# Redesigning a nanobody against a YCII domain-containing protein

The target is a YCII domain-containing protein from a Rubrivivax species, possibly a single domain of that protein.

Target sequence: MKEFILFMYNDALNAEAANDGEKWDNYFSNLHATGRFDGGSFIGLGLKFQKGQADQMSETDMDGIIRVRAESMAEAKVFLIGNPTYEAGGTVEIRELPRDE

Starting nanobody: QVQLVESGGGVVQAGGSLRLSCAASGSLEGIPVVAWYRQAPGNVRRLVAAISSRGALTNYEDSVRGRFTISRDNAENTVSLQMNSLKPEDTAIYYCNVIEDDEEDPRLEESWGQGTQVTVSS

In silico complex, binder last:
């Protein structure tokens, strides 16, 4: 069983649907029921720091993360069903979080 | 490549039931995900339900949750979608789909059937 992270981006065609609290409540309720949910968070404003450079505001339009367990990327795609960002035409990026052996 | 053939579509009154079947030409064993999509006229194809290789993970679009049940029979190389309490908004072409990983290529590969029409009248 591998771990994957979903990055939600603030680029949905239907922003009201993407930010609908009831749709998010339903999505998380279904996600909990799978037993595959490992937590998530909104991502707010941020700063970027680089040695020898001035601090900069983060310019990413990423606004949330969700971690799930799945056996493969194909299986992880199943979690897009009902995801409010995805269903509203927004971008959801899925990456594997590698585990130690 | 897996070839997929859907069946079981038809015309049914609202509140009725239909069972869709998808027969695969090759083994479904080891196939990570089999899914049903649907496409209403003038709309994009949308994911309706999905089931993992061992059936341990299922997921459904909210509008069909509790009414539709996806199942898979690896011995018969078939996937089914039991559709209960059908509504006119369920009218669409339903497509069977297989989603595969490649260990050396991050891109997912998908195989599609030709579709079967479901029409739900009031």

The site centres on the target's helical stretch from Met73 to Phe79, flanked by loop residues Ser72 and Ile81, with Asn30, Thr34 and Arg36 nearby. Numbering runs sequentially along each chain rather than following an antibody scheme.

Every structure and change in binding here is computed, not measured. Each design makes substitutions in the incumbent, the best nanobody so far, and is compared with it.

## N59G + I99L

What follows from glycine in CDR2 and leucine in CDR3?

Result: The design is predicted to bind more tightly and becomes the incumbent. Asn59 hydrogen-bonds to the backbone of the target's Val78 and Ile81, whereas glycine only grazes them. Leu99 keeps isoleucine's contact with the target's Ala74 and also reaches Lys77. Better packing there may outweigh the lost bonds, but either substitution could be responsible.

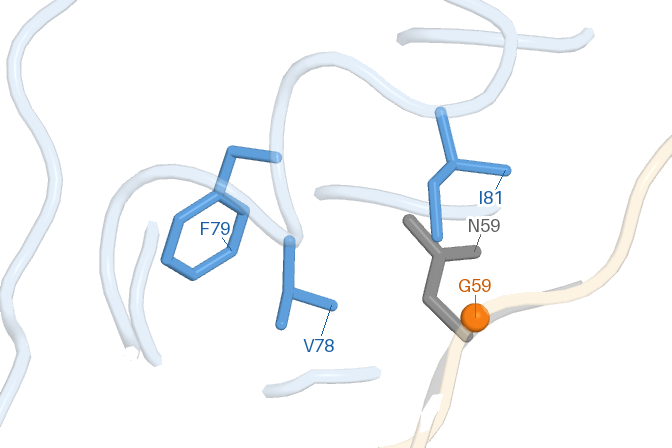
N59G beside the target's Val78, Phe79 and Ile81, with the old side chain gray, the new orange and target residues blue. Only one of the repeated predictions is pictured each time, with dashes for its possible hydrogen bonds; some don't hold up in repeat predictions, and the text doesn't count them.

## R54I + L99H

How do isoleucine in CDR2 and histidine in CDR3 fare?

Result: Predicted binding is far weaker, and the incumbent stays. No reliable complex emerges. Arg54 has no lasting target contact to lose, so suspicion falls on putting a polar ring where Leu99 meets the target's Ala74 and Lys77.

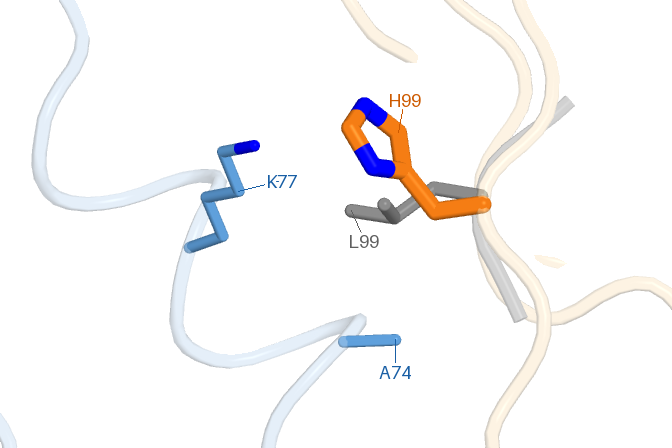
L99H with the target's Ala74 and Lys77.

## A56R + D101P

What about arginine in CDR2 with proline in CDR3?

Result: The pair is expected to hurt badly and is dropped. The nanobody's placement becomes uncertain. Proline cannot reproduce Asp101's hydrogen bonds to the target's Ser72 and the backbone of Met73 and Ala74. Arg56 might also be repelled by the target's Arg36, which Ala56 brushes.

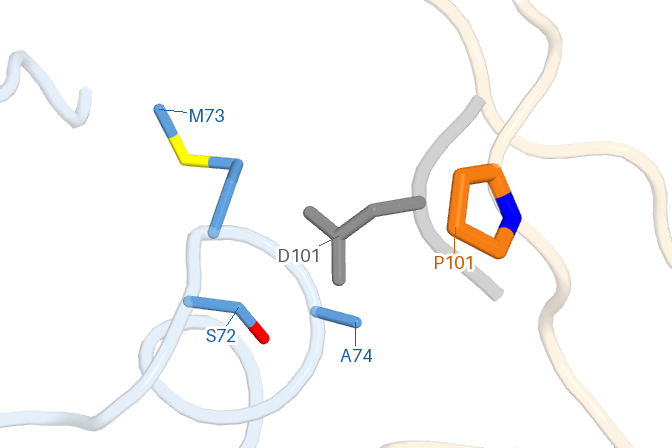
D101P laid onto the earlier pose, with the target's Ser72, Met73 and Ala74.

## L57I + G59L

What do these two aliphatic substitutions in CDR2 do?

Result: The modelled interface deteriorates sharply, so neither is kept. Leu57 lies against the target's Thr34, Glu75, Val78 and Phe79; isoleucine keeps only Glu75 and adds Arg36. Leu59 does reach the target's Val78, Phe79 and Ile81, but its bulk may displace the loop.

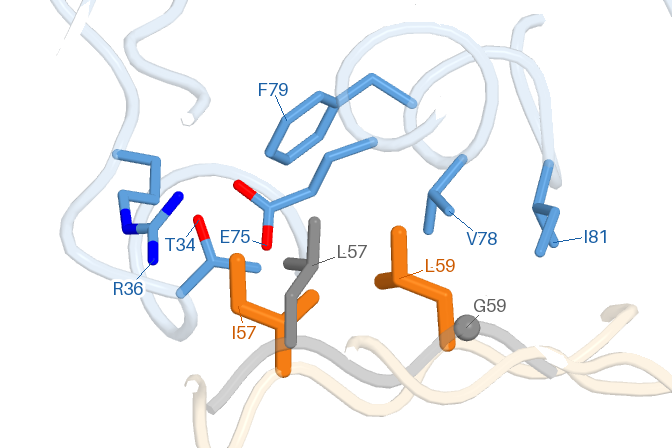
L57I + G59L among the target's Thr34, Arg36, Glu75, Val78, Phe79 and Ile81.

## A56S + D105T

What happens with a new hydroxyl in both CDR2 and CDR3?

Result: This is a better predicted binder and the new incumbent. Ser56 hydrogen-bonds to the target's Arg36, which alanine merely skims. Position 105 makes no steady contact before or after, so the new bond is the likelier cause, though it is not tested alone.

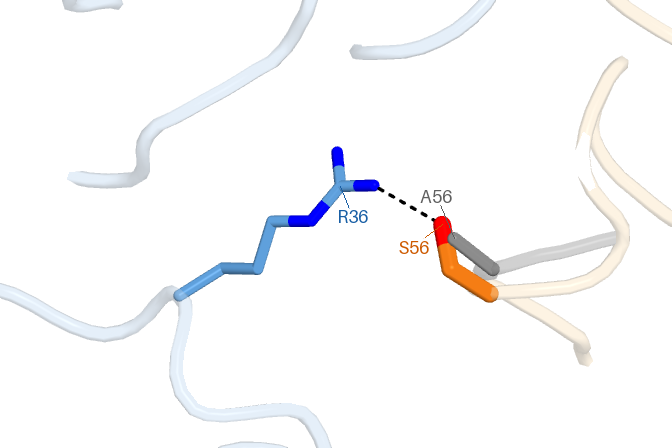
A56S with the target's Arg36.

## G59N + L99A

How does restoring asparagine in CDR2 combine with alanine in CDR3?

Result: The pair is predicted to impair binding and is discarded. Asn59 regains its backbone hydrogen bonds to the target's Val78 and Ile81. Ala99, however, loses the target's Lys77 and scarcely reaches Ala74, while the nanobody's Asp101 loses its bond to Ser72. The restored bonds apparently cannot compensate.

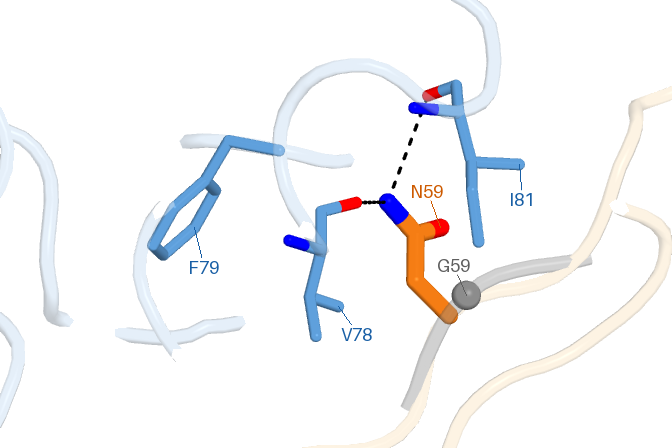
G59N with the target's Val78, Phe79 and Ile81.

## R54N + G59A

What is the effect of asparagine and alanine in CDR2?

Result: Predicted binding is essentially unchanged, and the incumbent stands. Asn54, like arginine, stays clear of the target, while Ala59 rests on the target's Ile81. A methyl group seems to fit here without evident benefit.

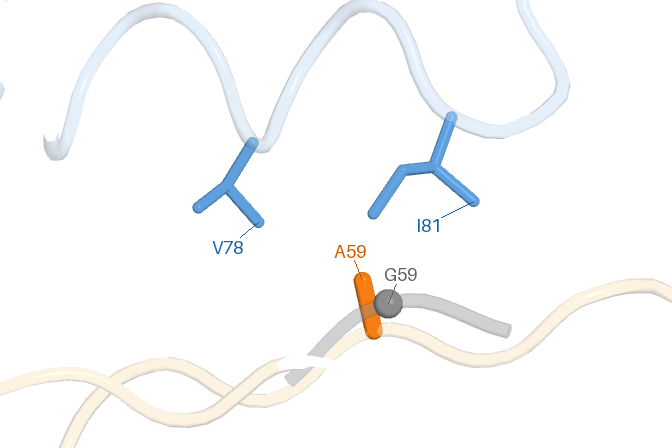
G59A with the target's Val78 and Ile81.

## V33W + S52Y

How does the complex respond to aromatic rings in CDR1 and CDR2?

Result: This is a much poorer predicted binder and is set aside. No dependable binding geometry is found. Val33 sits against the target's Ala74, Glu75 and Val78, and Ser52 against Glu75, so one or both rings probably lack room.

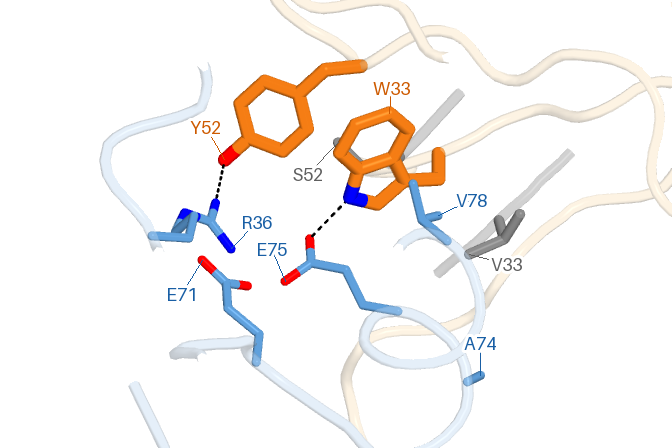
V33W + S52Y near the target's Arg36, Glu71, Ala74, Glu75 and Val78.

## D101V + P106F

What comes of valine and phenylalanine in CDR3?

Result: The design is predicted to bind far more weakly and is not retained. Val101 touches the target's Met73 and Ala74 but forms none of aspartate's hydrogen bonds. Phe106 leans on Met73 more than proline does, yet the nanobody's Leu108 loses both those target residues. Nonpolar contact seems a poor trade for the polar network.

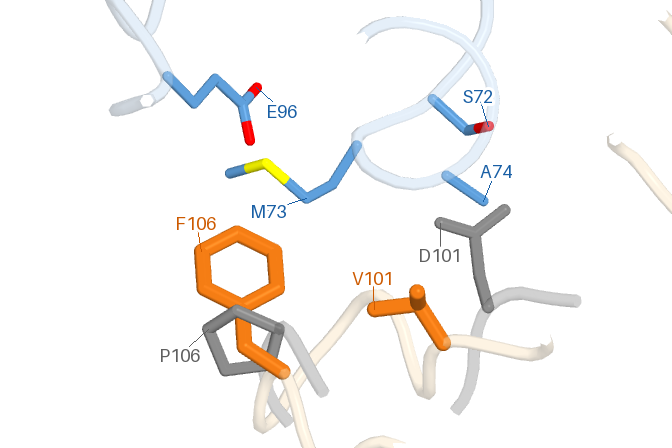
D101V + P106F with the target's Ser72, Met73, Ala74 and Glu96.

## R54Q + L108I

Where do glutamine in CDR2 and isoleucine in CDR3 leave the design?

Result: Predicted binding stays about level, so the incumbent remains. Position 54 still makes no steady contact. Ile108 keeps leucine's contacts with the target's Met73 and Ala74 and adds Lys77, which also forms a salt bridge with the nanobody's Glu110. Losses at the nanobody's Val33 and Leu99 may cancel these gains.

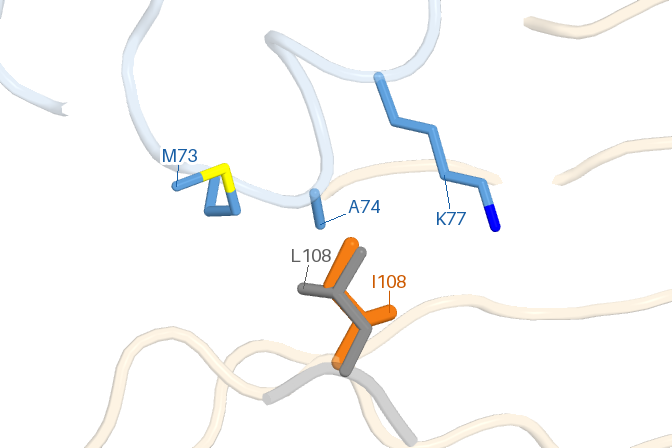
L108I with the target's Met73, Ala74 and Lys77.

## S52Y + L99Y

What does tyrosine do in CDR2 and CDR3 together?

Result: The pair is predicted to impair binding severely and is abandoned. The complex cannot be modelled with confidence. Rings may crowd the target's Glu75, beside Ser52, or its Ala74 and Lys77, beside Leu99. Both designs containing Tyr52 behave this way, but neither isolates it.

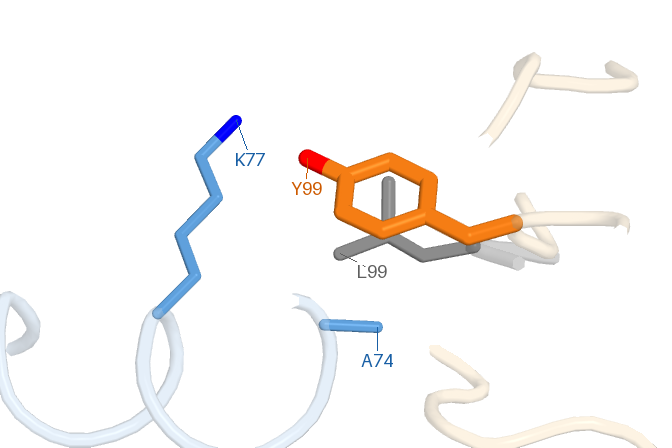
L99Y laid onto the earlier pose, with the target's Ala74 and Lys77.

## L57M + D101E

How do longer side chains of similar chemistry fare in CDR2 and CDR3?

Result: The modelled interface deteriorates greatly, leaving the incumbent in place. Met57 trades the target's Thr34 for Arg36, keeping leucine's other contacts, and Glu101 retains aspartate's hydrogen-bond partners. Such small differences do not explain the loss, though the extra length may strain the fit.

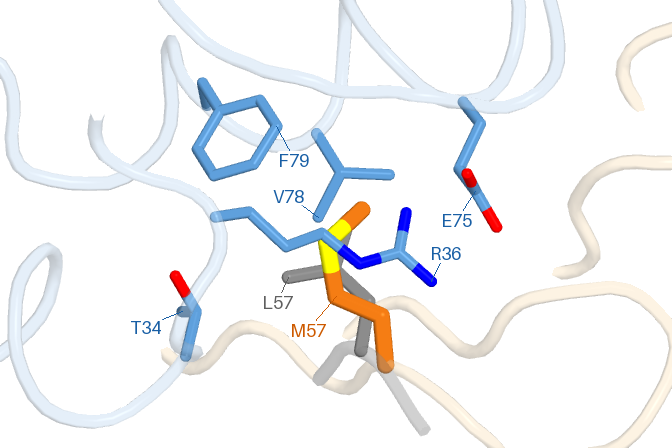
L57M with the target's Thr34, Arg36, Glu75, Val78 and Phe79.

## L99N + D101T

What follows from two neutral polar residues in CDR3?

Result: They are expected to hurt greatly and are not carried forward. Asn99 replaces leucine's packing on the target's Ala74 and Lys77 with a hydrogen bond to Lys77. Thr101 keeps only aspartate's bond to the target's Ala74 backbone. Salt bridges gained elsewhere apparently cannot offset these losses.

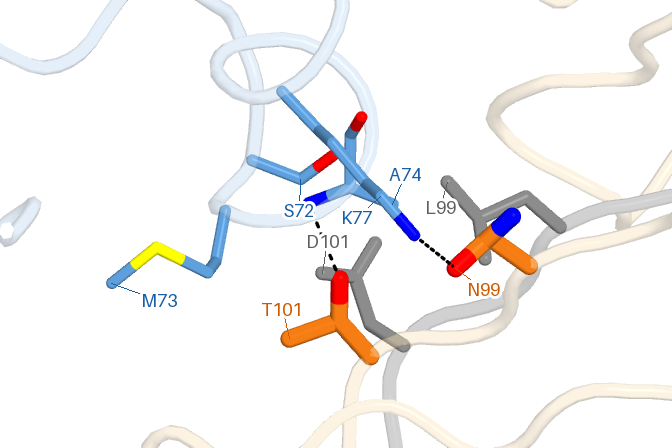
L99N + D101T with the target's Ser72, Met73, Ala74 and Lys77.

## V33L + G59V

What about leucine in CDR1 with valine in CDR2?

Result: Predicted binding is much weaker, and the incumbent holds. Leu33 loses valine's contacts with the target's Ala74 and Glu75, retaining only Val78. Val59 presses on the target's Val78 and Ile81, which glycine hardly meets. Either larger side chain could push the nanobody off the helix.

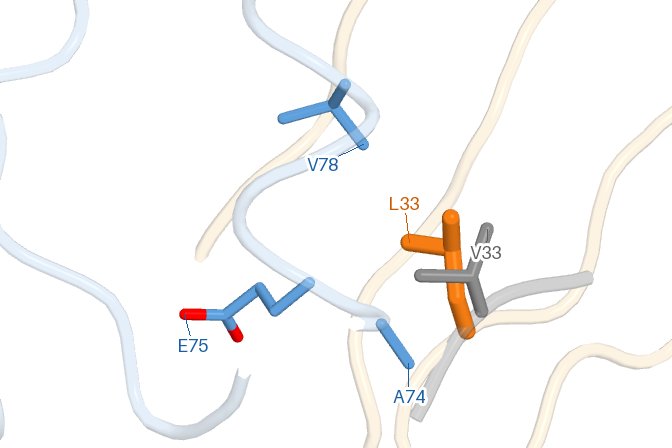
V33L with the target's Ala74, Glu75 and Val78.

## V34A + R54D

What do alanine in CDR1 and aspartate in CDR2 bring?

Result: The modelled interface improves, making this the incumbent. Neither position steadily touches the target before or after. The nanobody's Leu57 gains contact with the target's Arg36, perhaps through a small loop shift, but the contacts offer no clear explanation.

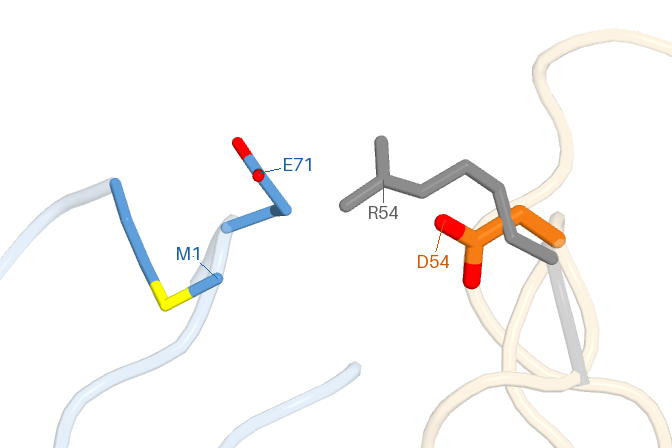
R54D with the target's Met1 and Glu71.

## P32R + L108E

How are new charges in CDR1 and CDR3 received?

Result: The design is a far poorer predicted binder and is dropped. Arg32 preserves proline's contact with the target's Ala74, but Glu108 abandons leucine's packing on Met73 and Ala74, probably because a carboxylate suits that nonpolar patch poorly. The nanobody's Asp101 also loses its bond to the Ala74 backbone.

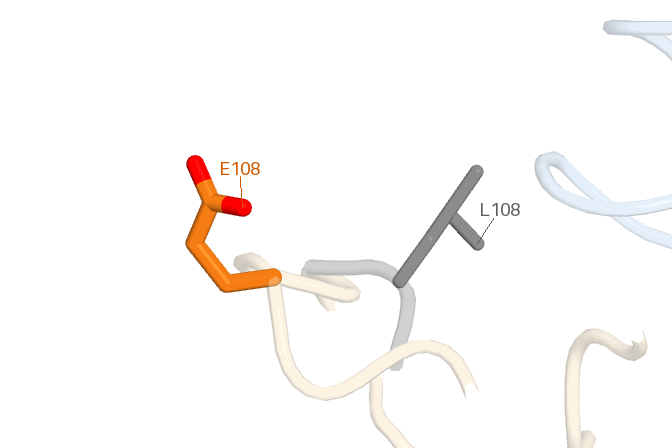
L108E with the old binder laid onto the new pose, where no target residue is close enough to draw.

## The best design

The overall best carries V34A + R54D + A56S + N59G + I99L + D105T. It is predicted to bind far more tightly than the starting nanobody, with a confidently modelled interface.

Final sequence: QVQLVESGGGVVQAGGSLRLSCAASGSLEGIPVAAWYRQAPGNVRRLVAAISSDGSLTGYEDSVRGRFTISRDNAENTVSLQMNSLKPEDTAIYYCNVLEDDEETPRLEESWGQGTQVTVSS

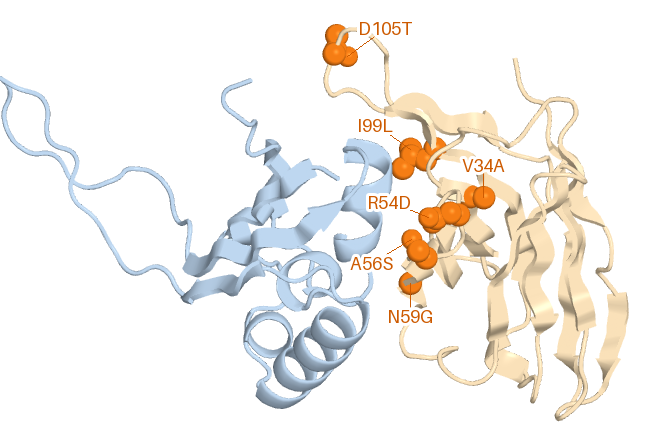
The final complex, with the target pale blue, the binder pale orange and side chains that differ from the start as orange spheres.

## What this target wants

The predictions favor closely fitted aliphatic side chains along the target's helix: the nanobody's Val33 on Ala74, Glu75 and Val78; Leu57 across Glu75, Val78 and Phe79; Leu99 on Ala74 and Lys77; and leucine or isoleucine at 108 on Met73 and Ala74. The nanobody's Pro32, Leu47 and small Ser52 complete the packing.

They also favor short polar partners: Asp101 for the target's Ser72 and the Met73 and Ala74 backbone, and Ser56 for its Arg36. Nanobody position 59 appears to suit glycine or alanine, while 54 accepts several polar residues.

Because substitutions come in pairs, individual blame remains uncertain. Still, the predictions argue against aromatic rings at nanobody positions 33, 52 and 99, leucine or valine at 59, a carboxylate at 108, and even conservative replacements for Leu57 or Asp101.